# Reading an antibody interface on RadC

Let's begin with a phenylalanine, the very last residue of our target, the DNA repair protein RadC from Bacillota. Its aromatic ring belongs to a site rich in glutamates and lysines, and facing that site is an antibody Fv. Nothing here comes from an assay: structures and effects on binding are all model predictions.

The target: MKKIEIVKVKLVKEKDLFVNNIHIKEPKDCYKVILNFLDNPDREHFIILGLSTNNKICIISTVSIGTLNSSLVHPREVFKIAILSNCSKIIISHNHPSGNCKPSQEDKNITNRLIDSGNLLGINILDHIIVSDESYFSFKENELLF

The starting design: VH: QVQLQESGPGLVKPSETLSLTCTVSGFSLDFLGDHWVRQAPGKGLEWLGVINDIGRTRYNTPFTSRLTISVDTSKNQFSLKLSSVTAADTAVYYCARGDDPGEYHWGQGTLVTVSS VL: EIVLTQSPDFQSVTPKEKVTITCRASQSVEYLLHWYQQKPDQSPKLLIKHRSTLLSGIPSRFSGSGSGTDFTLTINSLEAEDAATYYCQQTYGKSYTFGQGTKLEIK

Numbering runs sequentially along each chain. Each variant is compared with its parent, the best design so far.

## CDR-H3 and CDR-H2

With heavy-chain D100Y in place, predicted binding is stronger than for the parent. The aspartate, in CDR-H3, has no steady partner. The tyrosine lies against target C101, K102 and F137, and hydrogen-bonds to target N100 and the K102 backbone. Its long, flat side chain apparently reaches surface the aspartate leaves unused. This becomes the parent.

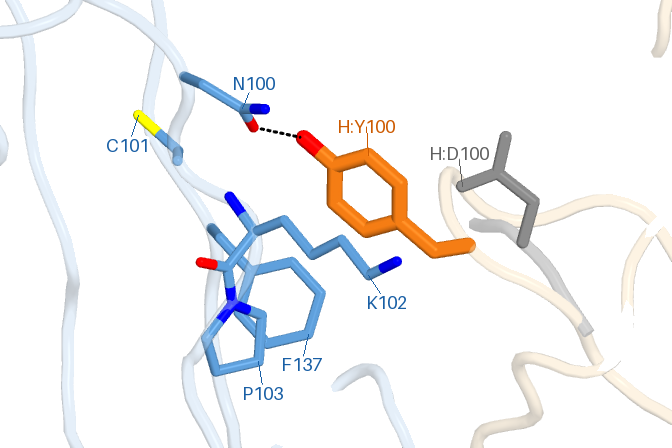
Heavy-chain D100Y near target N100, K102 and F137, with the old side chain gray, the new one orange and target residues blue. Each close-up shows one of several predicted models, with close polar atoms joined by dashes; the text counts only contacts that most of the models share.

The way I see it, heavy-chain D30E with N52M is a non-event for predicted binding. In CDR-H1, position 30 loses its salt bridge to target K102. In CDR-H2, methionine trades a hydrogen bond to the target E143 backbone for packing against K108, L144 and F146. Perhaps these cancel. We keep the parent.

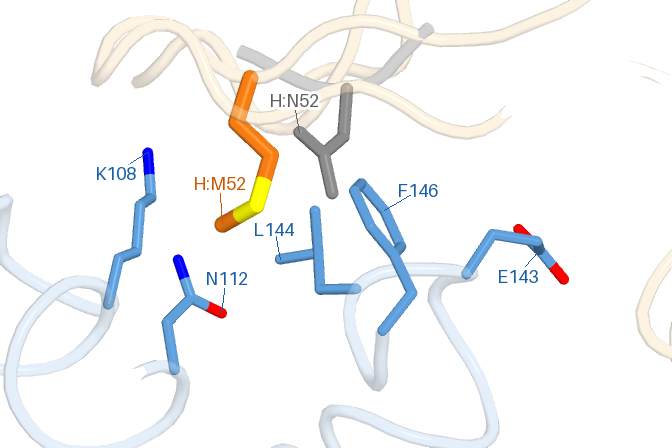
Heavy-chain N52M near target K108, E143, L144 and F146.

The expected effect of heavy-chain Y100I with light-chain Y31N is that binding gets neither stronger nor weaker. Isoleucine gives up the tyrosine's hydrogen bonds but still covers target K102 and F137. Asparagine, in CDR-L1, covers less surface but preserves the hydrogen bond to target E141. Each may retain what matters most, though neither is carried forward.

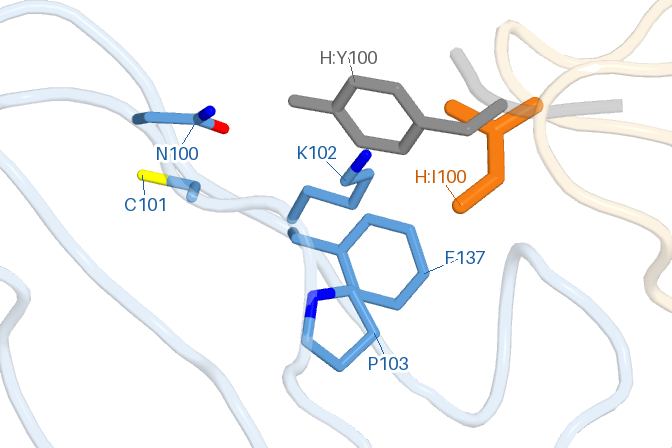
Heavy-chain Y100I near target K102 and F137.

## Around the target's tail

Following heavy-chain R56K and R58G plus light-chain Y31I, this binder is predicted to bind more weakly. Lysine keeps the salt bridge to target D116, but glycine has no side chain to rest on target F146. Isoleucine cannot hydrogen-bond to target E141, and light-chain R51 loses its salt bridge to target E26. Any of these losses could contribute, and the variant is dropped.

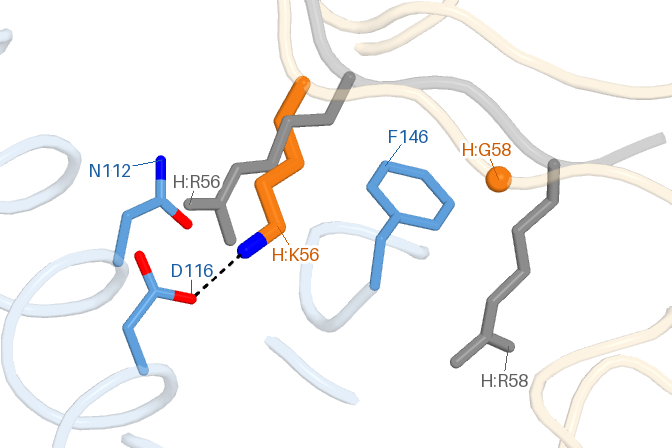
Heavy-chain R56K and R58G near target N112, D116 and F146.

With heavy-chain R58Y and Y104F and light-chain Y96F in place, modelled binding is weaker than for the parent, which we keep. Position 58 still meets target F146. Both new phenylalanines lack a hydroxyl, and at light-chain 96 that removes a hydrogen bond to target E143. The carboxylate may miss this partner, although light-chain T91 supplies another, so the explanation is incomplete.

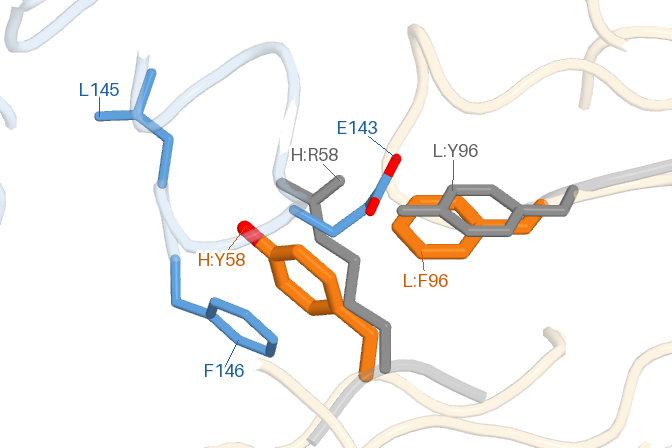
Heavy-chain R58Y and light-chain Y96F near target E143, L145 and F146.

## CDR-H3 and CDR-L1

As I read it, heavy-chain Y100E with light-chain L32I is a loss for predicted binding. Isoleucine settles against target K140, but glutamate holds none of the tyrosine's contacts. Uncovering target K102 and F137 is a plausible cause, though the mutations are not separated. The parent stays.

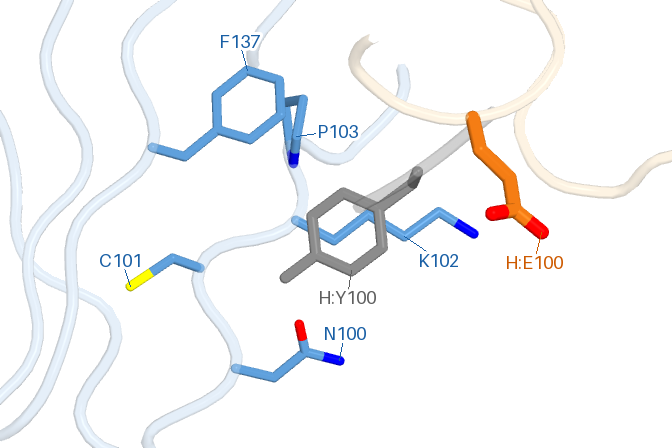
Heavy-chain Y100E near target N100, K102 and F137.

The expected effect of heavy-chain N52Y and R58A with light-chain Y31H is that binding stays about level. Tyrosine 52 exchanges a hydrogen bond to the target backbone for contact with target L144 and F146, while alanine 58 lets go of F146. Histidine reproduces the old ring's contacts with target E26, P27 and E141, hydrogen bond included. This looks like an even trade, and the parent remains.

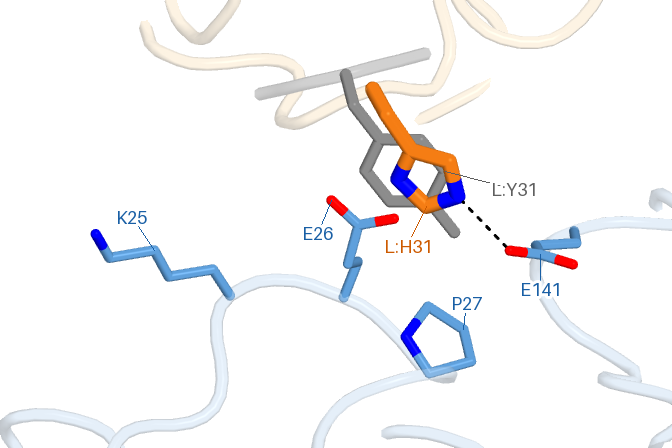
Light-chain Y31H near target E26, P27 and E141.

Following heavy-chain R58Q and Y100D plus light-chain E30S, this binder is predicted to bind about as strongly as before. That is surprising, because returning to aspartate erases the tyrosine's contacts. Glutamine still touches target F146, while serine and heavy-chain R56 gain hydrogen bonds to the target backbone at K25 and F146, respectively. These may compensate, but the contacts don't settle it. We stay with the parent.

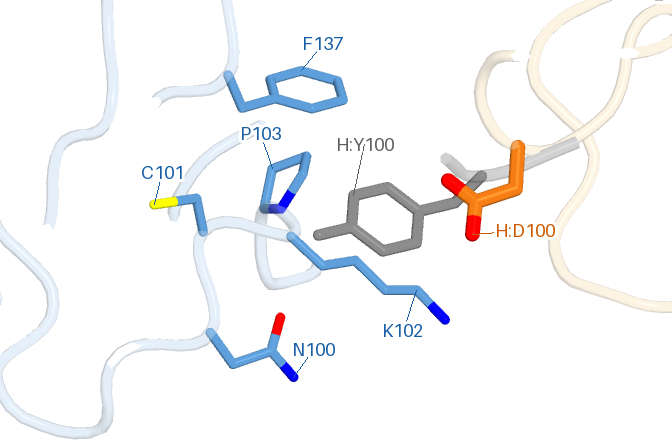
Heavy-chain Y100D near target N100, K102 and F137.

With heavy-chain N52V and G98L and light-chain Y31H in place, computed binding is stronger than for the parent. Valine gives up the hydrogen bond to the target E143 backbone and leans on F146. Leucine reaches target E143, where glycine has no steady contact. Histidine again preserves the tyrosine's interactions, and heavy-chain Y104 gains a hydrogen bond to target E143. I suspect the added packing helps, but no single mutation can claim the credit. All three enter the parent.

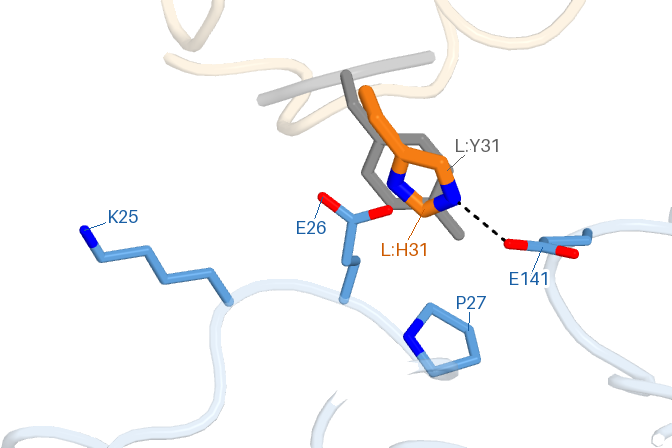
Light-chain Y31H beside target K25, E26, P27 and E141.

To my eye, heavy-chain R58I and Y100Q with light-chain H31A amount to a loss for predicted binding. Isoleucine maintains contact with target F146, but glutamine abandons target K102, P103 and F137. Alanine only grazes target E26 and cannot bond to E141. Removing two well-seated rings is the probable cost, and we discard the variant.

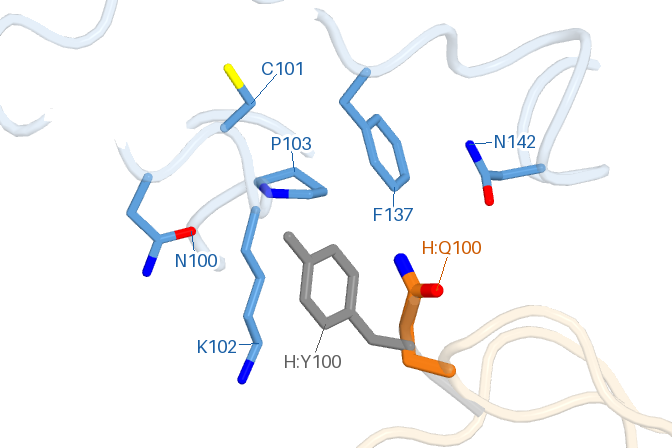
Heavy-chain Y100Q near target K102, P103 and F137.

## CDR-L3 and its neighbours

The expected effect of heavy-chain G33V with light-chain Y92D and G93D is that binding gets neither stronger nor weaker. Valine adds contact with target E143. Aspartate 92 replaces packing against target K140 with a salt bridge and a backbone hydrogen bond, while position 93 stays unengaged. Pulling a charge away from water has a price, which may offset the new bonds. The parent is unchanged.

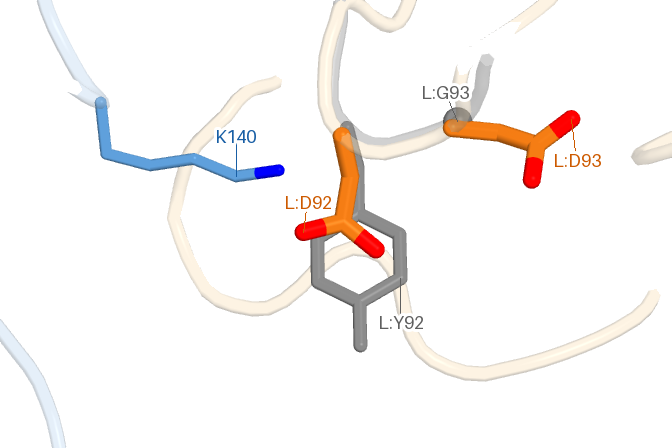
Light-chain Y92D and G93D near target K140.

Following light-chain K94R, this binder is modelled to bind about as strongly as before. Neither lysine nor arginine finds a lasting partner on the target, and the charge is the same. The variant is set aside.

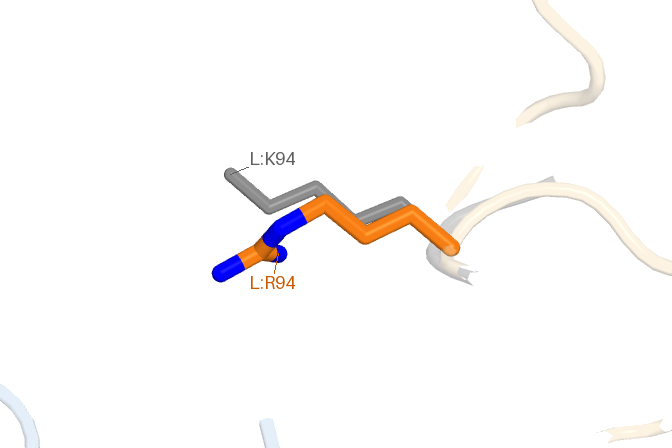
Light-chain K94R, with no target residue close enough to draw.

With heavy-chain R58A and light-chain K94R in place, predicted binding is stronger than for the parent. Alanine still touches target F146, and the previously idle position 94 now lies against that residue and hydrogen-bonds to its backbone. Heavy-chain R56 also bonds to that backbone, and light-chain Y96 joins the packing. Since K94R alone changes little, R58A appears necessary, perhaps because removing one bulky cation makes room for another. Both are carried forward.

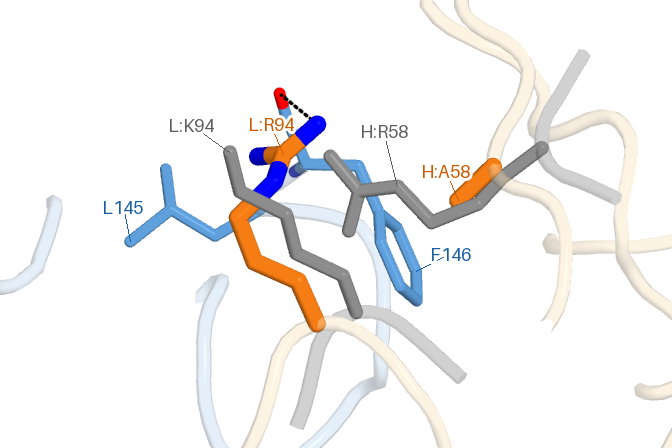
Heavy-chain R58A and light-chain K94R near target L145 and F146.

The way I see it, heavy-chain A58V with light-chain H31D is a large loss for predicted binding. Where histidine packs and hydrogen-bonds, aspartate puts a negative charge beside target E26 and E141, probably repelling both. Valine still meets target F146, but light-chain R94 loses its hold there and heavy-chain R56 loses its packing, possibly through crowding. Both mutations may contribute, and neither is kept.

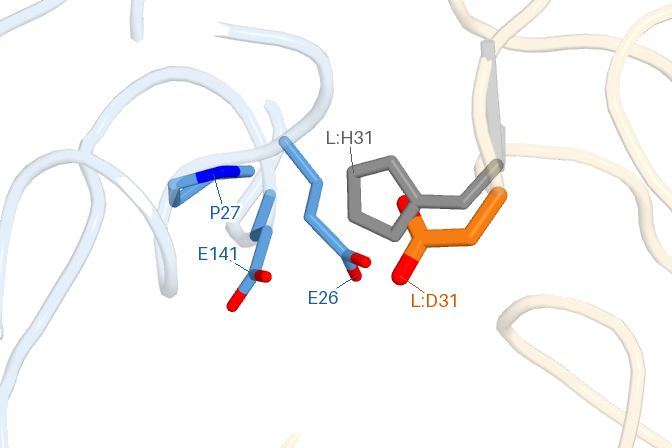
Light-chain H31D near target E26, P27 and E141.

## The whole interface

The best design carries heavy-chain N52V, R58A, G98L and D100Y with light-chain Y31H and K94R. It is predicted to bind far better than the start, with a confidently modelled interface.

Its sequence: VH: QVQLQESGPGLVKPSETLSLTCTVSGFSLDFLGDHWVRQAPGKGLEWLGVIVDIGRTAYNTPFTSRLTISVDTSKNQFSLKLSSVTAADTAVYYCARLDYPGEYHWGQGTLVTVSS VL: EIVLTQSPDFQSVTPKEKVTITCRASQSVEHLLHWYQQKPDQSPKLLIKHRSTLLSGIPSRFSGSGSGTDFTLTINSLEAEDAATYYCQQTYGRSYTFGQGTKLEIK

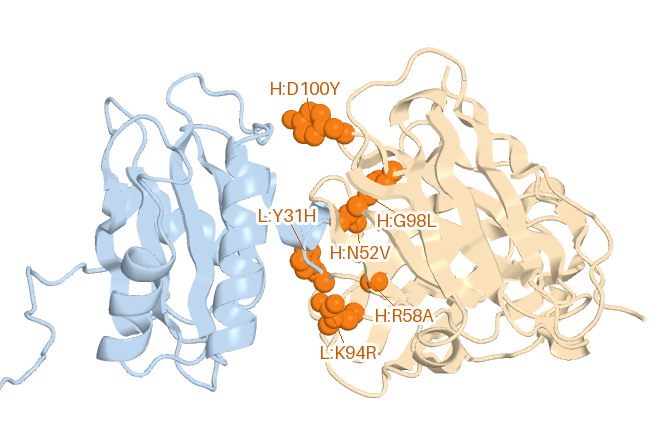
The final complex, with the target pale blue, the binder pale orange and side chains that differ from the start as orange spheres.

So what does this target want? The predictions favor surrounding target F146 with compact nonpolar side chains at heavy-chain 52 and 58, and with arginines at heavy-chain 56 and light-chain 94 that reach its backbone. Around target E143, they favor leucine at heavy-chain 98 and tyrosine hydroxyls at heavy-chain 104 and light-chain 96, though that evidence comes from combined mutations.

At heavy-chain 100, they favor tyrosine against target K102 and F137; isoleucine seems tolerated, while aspartate, glutamate and glutamine leave the patch uncovered. At light-chain 31, they favor a hydrogen-bond donor for target E141, such as histidine or tyrosine. Above all, they argue against pairing an acid there, beside two target glutamates, with a loosened grip on the terminal phenylalanine.